The target is the bacterial ATP synthase subunit delta.

Target sequence: MLEKATIVRPYAEAAFTQALEEGKLSEWSKMLNLLSVIVRDSDMQRVIASPKISADELYQFIVDICENKLTQSGKNFVRICVDAGRISLASEISVLFEQKRSAAEDISEVDVITAYPLNENQIKKISESLSKRTGNKIDINIEENKDLIGGVIIRVGDSVVDASLRGRLEELNNVIAQ

Starting binder: SEERIRELREDIGAWERLLDRLEAALAVARASGDEEKAERLERLIPIAERVLKSYRIELRIEEAAAQ

In silico complex, binder last:
Amino acid sequence: MLEKATIVRPYAEAAFTQALEEGKLSEWSKMLNLLSVIVRDSDMQRVIASPKISADELYQFIVDICENKLTQSGKNFVRICVDAGRISLASEISVLFEQKRSAAEDISEVDVITAYPLNENQIKKISESLSKRTGNKIDINIEENKDLIGGVIIRVGDSVVDASLRGRLEELNNVIAQ
Amino acid sequence: SEERIRELREDIGAWERLLDRLEAALAVARASGDEEKAERLERLIPIAERVLKSYRIELRIEEAAAQ
Repeated sequence: MLEKATIVRPYAEAAFTQALEEGKLSEWSKMLNLLSVIVRDSDMQRVIASPKISADELYQFIVDICENKLTQSGKNFVRICVDAGRISLASEISVLFEQKRSAAEDISEVDVITAYPLNENQIKKISESLSKRTGNKIDINIEENKDLIGGVIIRVGDSVVDASLRGRLEELNNVIAQ
Repeated sequence: SEERIRELREDIGAWERLLDRLEAALAVARASGDEEKAERLERLIPIAERVLKSYRIELRIEEAAAQ
């Protein structure tokens, strides 16, 4: 599948980049998987390959078969693939997207180093914000360090957000939610 | 040719199954009052019917030529 991988890579990268920009990796994963199922169907393969249907008509069939499960950007992606004659590669695009998504899920543990004890609501807000932005499950490890000059240090893999100078979890929560 | 006739029959079969599924889905959408879905399906069914008609004409021509 080496030649297909070269063709597929730009489409998978474009979808992944768009999904990151929207903060919707999980939603894009579901859309691409749905398209993958559609294009693997033997009857649909004949429909896609038919010389009797225009690109616009094929686009309409695929979007309507997907019903309300495609966002507008998902529909735009389908249009691009159909117009380029590459919608039949949706299965390969989905596989490569999932490989990129798995690589992006590099953090299952988050270290929170704090000068003060965090309550359950504060921990929940941090976990929800990180999970929403990354699409990952988050394990929080709490360490107390009274030598911090107010605030919280959050370590996510090799990235660090230092909020000790801010001294407030509301400010930190705003930074995470961006 | 016999190979062309076989391919046309397979194409016709695939489009017939698609049309059957669209018509069944339309009947369900109408029964449940889902007007948006019914309108979408009402746009697709004529397209599938046109494609089938074109394939069936082509098959008749090929069958006649093989006689």

All structures and binding effects described here are computed predictions, not measurements.

## Variant 1: Ala48Leu

Ala48, on the binder's second helix, only grazes the target's Phe61. The Ala48Leu variant is predicted to be a worse binder than the baseline (the best design so far, here the starting one). Leucine does reach Phe61, but the binder's Trp15 loses that ring and its Leu44 loses the target's Gln60. The extra bulk may be displacing its neighbors.

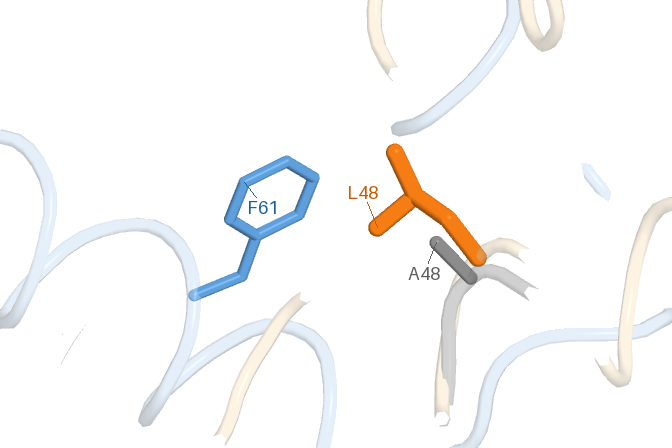
Ala48Leu beside the target's Phe61, with the old side chain gray, the new one orange and target residues blue. Throughout, dashed lines are the polar contacts of just the one model drawn; the discussion ignores those that don't recur across predictions.

## Variant 2: Ala14Ile

Ala14, on the binder's first helix, sits against the target's Asp43 and Arg46. In a word, the prediction for Ala14Ile is worse. Isoleucine touches the same residues, but the binder's Glu7 and Glu10 lose their salt bridges to Arg46. A branched side chain probably crowds this charged patch.

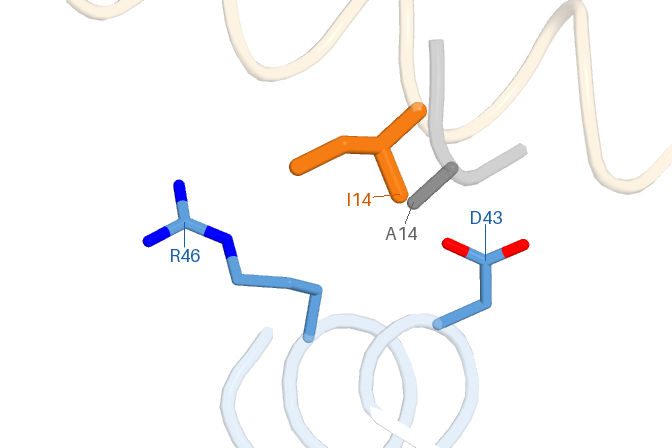
Ala14Ile with the target's Asp43 and Arg46.

## Variant 3: Leu44Val

The binder's Leu44, on the second helix, lies across the target's Gln60, Phe61 and Asp64. Relative to the baseline, Leu44Val makes for a poorer predicted binder. Valine keeps Phe61 and Asp64 but loses Gln60, so it seems too short to cover this stretch of target helix.

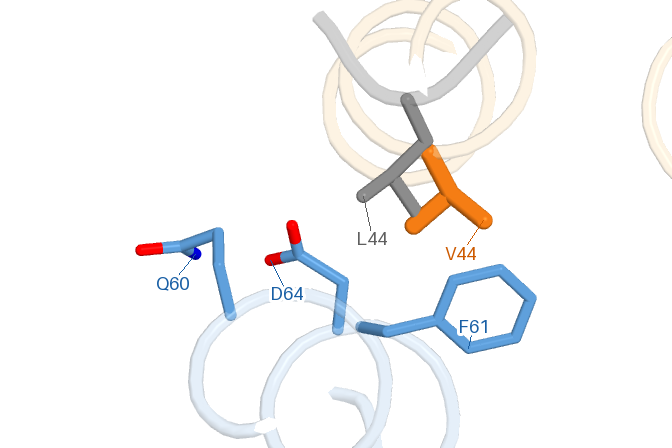
Leu44Val with the target's Gln60, Phe61 and Asp64.

## Variant 4: Tyr55His

Further along the second helix, Tyr55 hydrogen-bonds to Ser50 and leans against Lys52, both in a target loop. Of the baseline and the Tyr55His variant, the better predicted binder is the baseline, by a wide margin. Histidine keeps both interactions, so the contacts don't explain a drop this large.

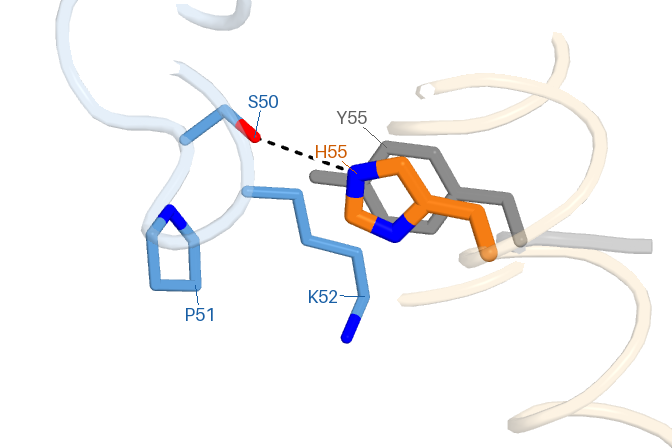
Tyr55His with the target's Ser50, Pro51 and Lys52.

## Variant 5: Ile47Asn

Ile47, on the binder's second helix, touches the target's Glu57 and Phe61. The Ile47Asn variant is expected to bind about as well as the baseline, and it is not kept. Asparagine stays against Glu57 and gives up Phe61, which the binder's Ala48 picks up. This position apparently needn't be hydrophobic.

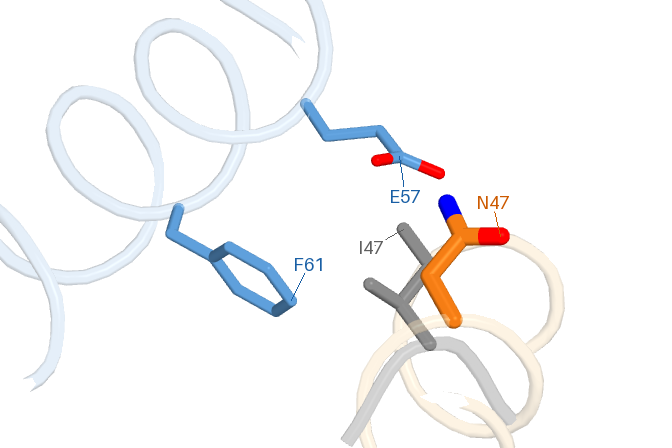
Ile47Asn with the target's Glu57 and Phe61.

## Variant 6: Leu44His

This mutation replaces the binder's Leu44, which spans the target's Gln60, Phe61 and Asp64. Summed up in a word, Leu44His is predicted to be better, and it becomes the baseline. Histidine keeps those contacts and adds a hydrogen bond to Asp64, although the binder's Trp15 and Ile47 lose Phe61. A polar ring likely suits a patch where an aromatic residue sits beside a carboxylate.

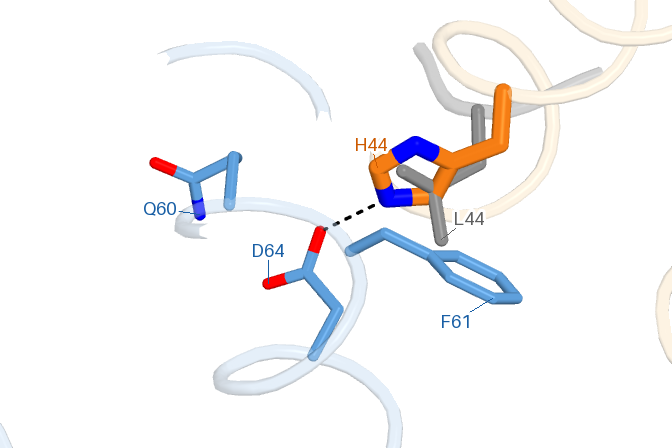
Leu44His with the target's Gln60, Phe61 and Asp64.

## Variant 7: Ile47Tyr and Arg50Gly

The binder's Ile47 now touches only the target's Glu57. Arg50, a turn along the helix, forms a salt bridge with Glu57 and hydrogen-bonds to the target backbone at Lys52. Together, the mutations give a poorer predicted binder than the baseline.

Tyrosine hydrogen-bonds to the target backbone at Lys52 and Ser54 and touches Ile53 and Glu57, while glycine makes no lasting contact. Losing the arginine could outweigh those gains, and glycine tends to destabilize helices, but the two effects can't be separated.

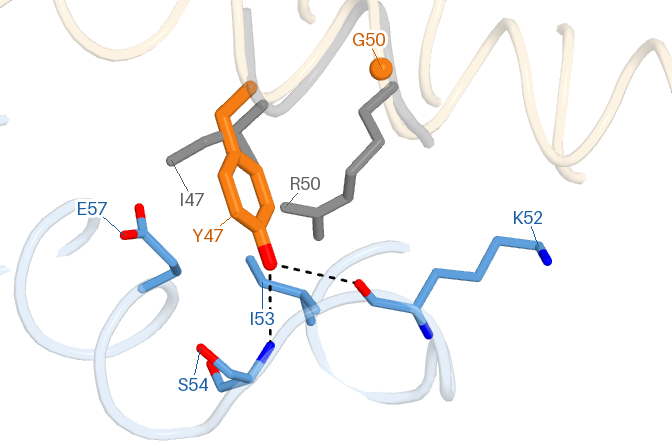
Ile47Tyr and Arg50Gly with the target's Lys52, Ile53, Ser54 and Glu57.

## Variant 8: Arg50His and Ser54Ala

The binder's Arg50 links the target's Glu57 and Lys52 backbone, and the binder's Ser54 touches and hydrogen-bonds to Lys52. Between this variant and the baseline, the prediction favors the baseline. Histidine has no stable hold on the target, and alanine touches Lys52 without the hydrogen bond. Either loss of polar contact could be responsible.

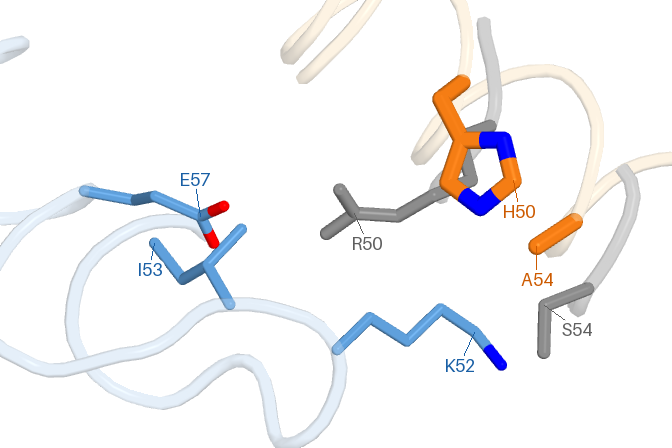
Arg50His and Ser54Ala with the target's Lys52, Ile53 and Glu57.

## Variant 9: Trp15Phe

Trp15, on the binder's first helix, rests on the target's Val47, Ser50 and Ile53. The Trp15Phe variant is modelled as roughly matching the baseline, so tryptophan stays. Phenylalanine touches the same residues, suggesting that a smaller aromatic ring is enough for this largely hydrophobic spot.

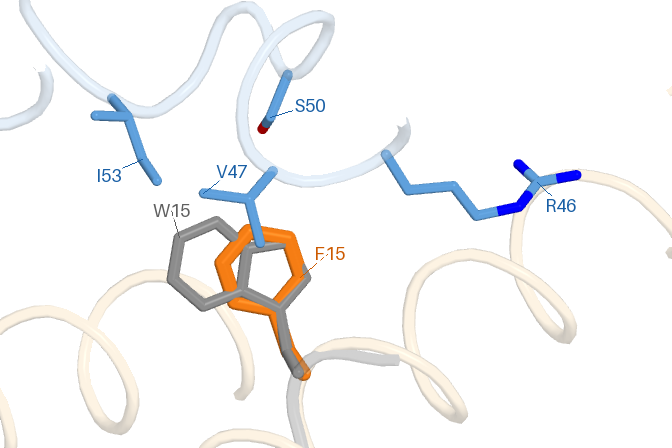
Trp15Phe with the target's Arg46, Val47, Ser50 and Ile53.

## Variant 10: Ile47Val

Here the binder's Ile47, which sits against the target's Glu57, is shortened by a carbon. My word for the Ile47Val prediction is neutral, and the baseline is unchanged. Valine touches Glu57 and also the target's Ile53. As with asparagine, the position appears tolerant of a smaller side chain.

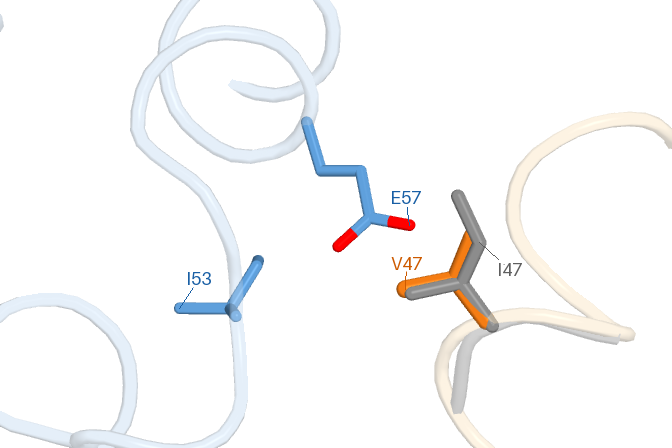
Ile47Val with the target's Ile53 and Glu57.

## Variant 11: His44Leu and Arg50Lys

The binder's His44 covers the target's Gln60, Phe61 and Asp64 and hydrogen-bonds to the last, while Arg50 holds the target's Glu57 and Lys52 backbone. Relative to the baseline, this pair makes a much poorer predicted binder.

Leucine loses Gln60 and the Asp64 hydrogen bond. Lysine keeps the Glu57 salt bridge but misses the backbone. Undoing Leu44His presumably costs something, and lysine may add to that because it lacks arginine's broad, multi-donor guanidinium group.

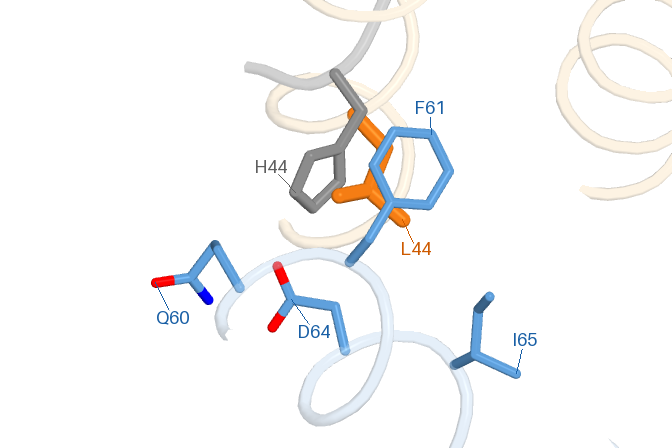
His44Leu with the target's Gln60, Phe61, Asp64 and Ile65.

## Variant 12: Arg21Glu

In the current baseline, Arg21 on the binder's first helix forms a salt bridge with the target's Asp43. The Arg21Glu variant is computed to be the weaker binder. Glutamate finds no regular partner, and the binder's Leu18 loses the target's Phe61. A negative charge is probably unwelcome near the target's Asp41 and Asp43.

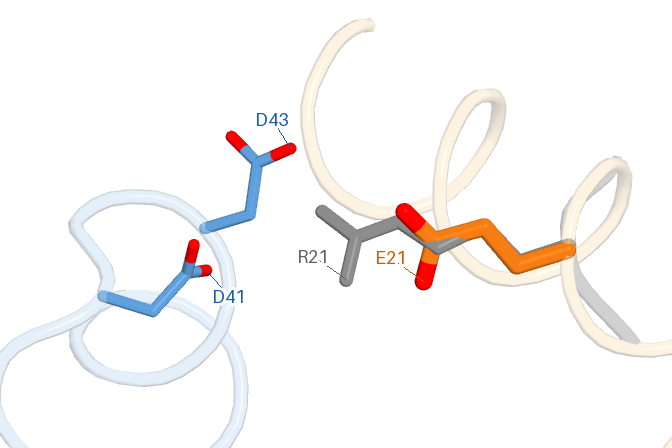
Arg21Glu with the target's Asp41 and Asp43.

## Variant 13: Tyr55Asn and Glu58Thr

The binder's Tyr55 hydrogen-bonds to the target's Ser50 and lies against its Lys52, which also forms a salt bridge with the binder's Glu58. The one-word prediction for this pair is worse. Both new residues hydrogen-bond to Lys52, but the Ser50 bond, the ring contact and the salt bridge are gone. Small neutral side chains seem a poor exchange, though neither mutation can be singled out.

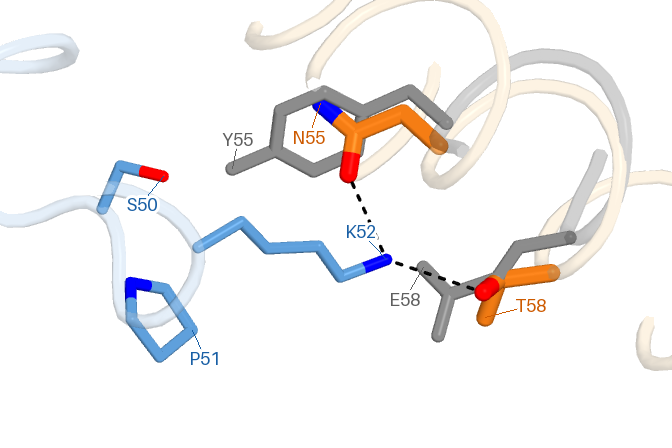
Tyr55Asn and Glu58Thr with the target's Ser50, Pro51 and Lys52.

## Variant 14: Tyr55Glu

This time the binder's Tyr55, with its hold on the target's Ser50 and Lys52, changes alone. Tyr55Glu lowers predicted binding relative to the baseline. Glutamate touches Lys52 and gains a salt bridge to it, but drops Ser50. The binder's Trp15 also loses the target's Ser50 and Ile53, and the binder's Ser54 loses its hydrogen bond to Lys52. Taken with histidine and asparagine, this suggests that tyrosine's particular size and shape fit the loop.

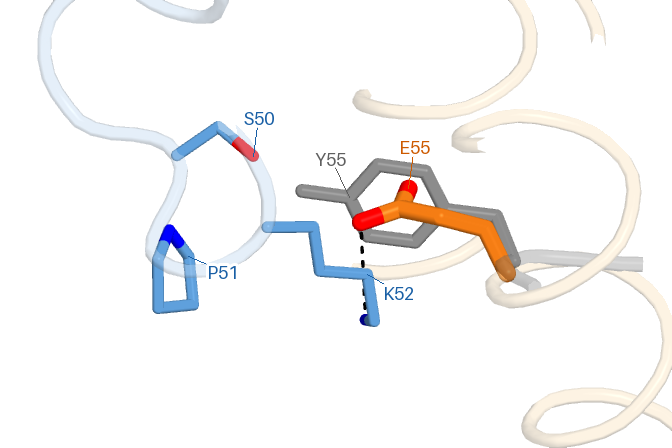
Tyr55Glu with the target's Ser50, Pro51 and Lys52.

## Variant 15: Arg40Lys and Glu58Asp

Toward opposite ends of the binder's second helix, Arg40 touches the target's Asp64 and Glu58 pairs with the target's Lys52. Of the baseline and this variant, the better predicted binder is the variant, so both mutations carry forward. Lys40 still touches Asp64, and Asp58 keeps the salt bridge. The contacts don't explain the gain or show which mutation supplies it.

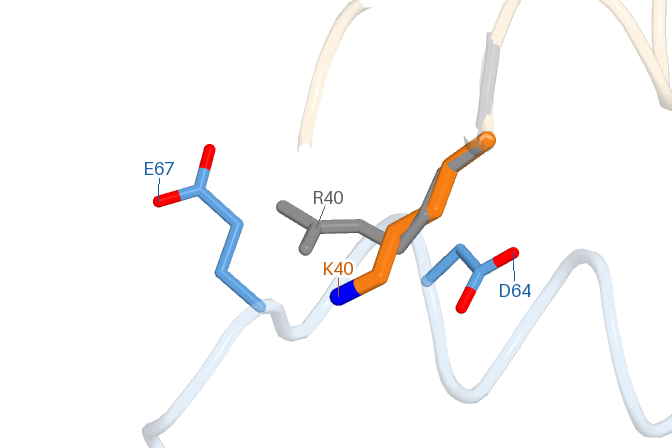
Arg40Lys with the target's Asp64 and Glu67.

## Variant 16: Glu10Leu

Glu10, on the binder's first helix, lies against the target's Arg46 and forms a salt bridge with it. The Glu10Leu variant is predicted to be about as good as the baseline and is not adopted. Leucine keeps the contact without the charge. The bridge may be dispensable because the binder's Glu7 and Asp11 also pair with Arg46.

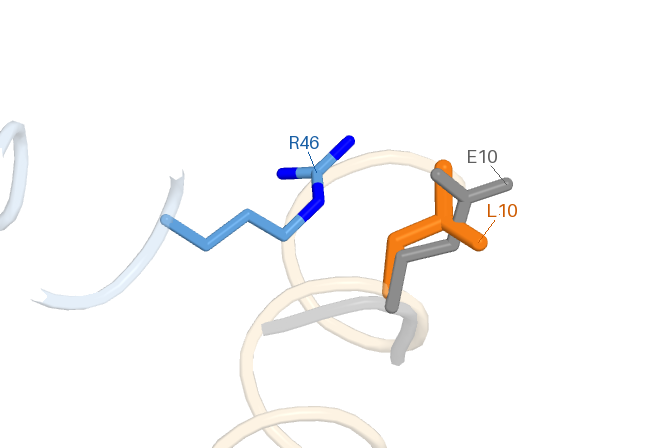
Glu10Leu with the target's Arg46.

## Variant 17: Leu22Tyr

Leu22, on the binder's first helix, touches the target's Phe61. In a word, Leu22Tyr is computed to be neutral, so leucine stays. Tyrosine keeps Phe61 and reaches the target's Asp64 with a hydrogen bond. Meanwhile the binder's Lys37, Lys40 and His44 lose the target's Glu67, Asp64 and Phe61 respectively, and its Trp15, Ile47 and Ala48 gain Phe61. Gains and losses may simply cancel.

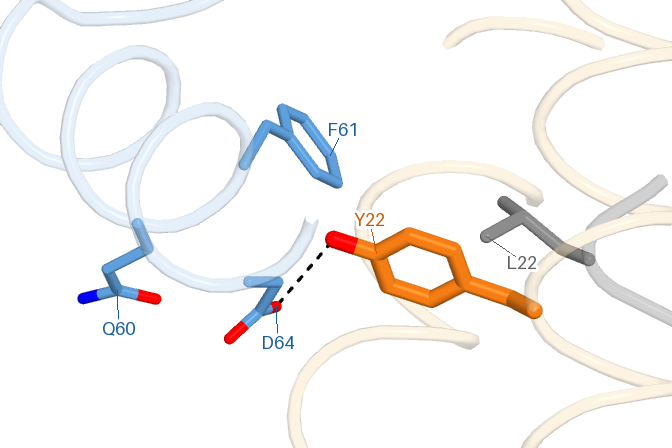
Leu22Tyr with the target's Gln60, Phe61 and Asp64.

## Variant 18: Glu7Trp and Asp58Trp

The binder's Glu7 and Asp58 form salt bridges with the target's Arg46 and Lys52 respectively. Relative to the baseline, putting tryptophan at both makes a far poorer predicted binder. The variant cannot be placed reliably on the target, so its contacts are unknown. Lost charge pairing and added bulk are both plausible causes, at either position.

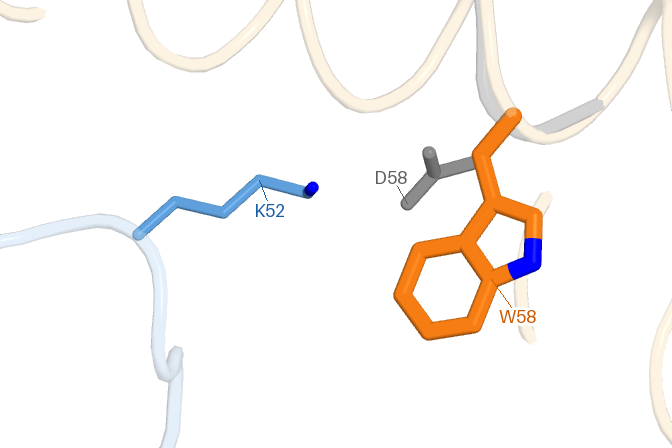
Asp58Trp with the target's Lys52, shown with the variant laid onto the earlier design's pose.

## What this target wants

The best design overall is variant 15, which carries Arg40Lys, Leu44His and Glu58Asp. It is predicted to bind better than the starting design, with a confidently modelled interface.

Final binder: SEERIRELREDIGAWERLLDRLEAALAVARASGDEEKAEKLERHIPIAERVLKSYRIDLRIEEAAAQ

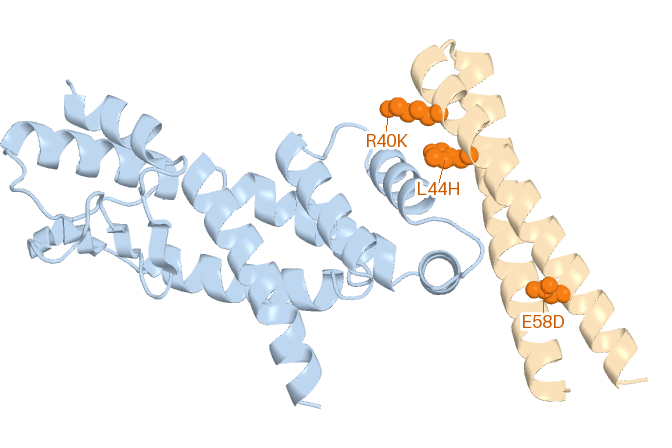
The whole final complex, with the target pale blue, the binder pale orange and side chains that differ from the start as orange spheres.

At the target's Ser50 to Lys52 loop, the predictions favor tyrosine at binder position 55, arginine at 50, serine at 54 and an acid at 58. Only the tyrosine is tested alone, so the case for the others rests on paired mutations.

Over the target's Gln60, Phe61 and Asp64, they favor histidine at binder position 44, which combines coverage with a hydrogen bond. The binder's Leu18 and Leu22 supply hydrophobic contact with Phe61, and its Lys37 and Lys40 face the acidic Glu67 and Asp64. Either tryptophan or phenylalanine at 15 suits the target's Val47 and Ile53.

Around the target's Asp43 and Arg46, the favored arrangement has binder acids facing the arginine, binder arginines near the aspartate, and a small alanine at 14. Binder positions 10, 22 and 47 tolerate some substitution without a predicted gain.

The predictions argue against extra bulk at binder positions 14 and 48, valine at 44, a negative charge at 21, and tryptophans at 7 and 58 together. They also show that a new contact is not enough by itself, since neighboring interactions can be lost in exchange.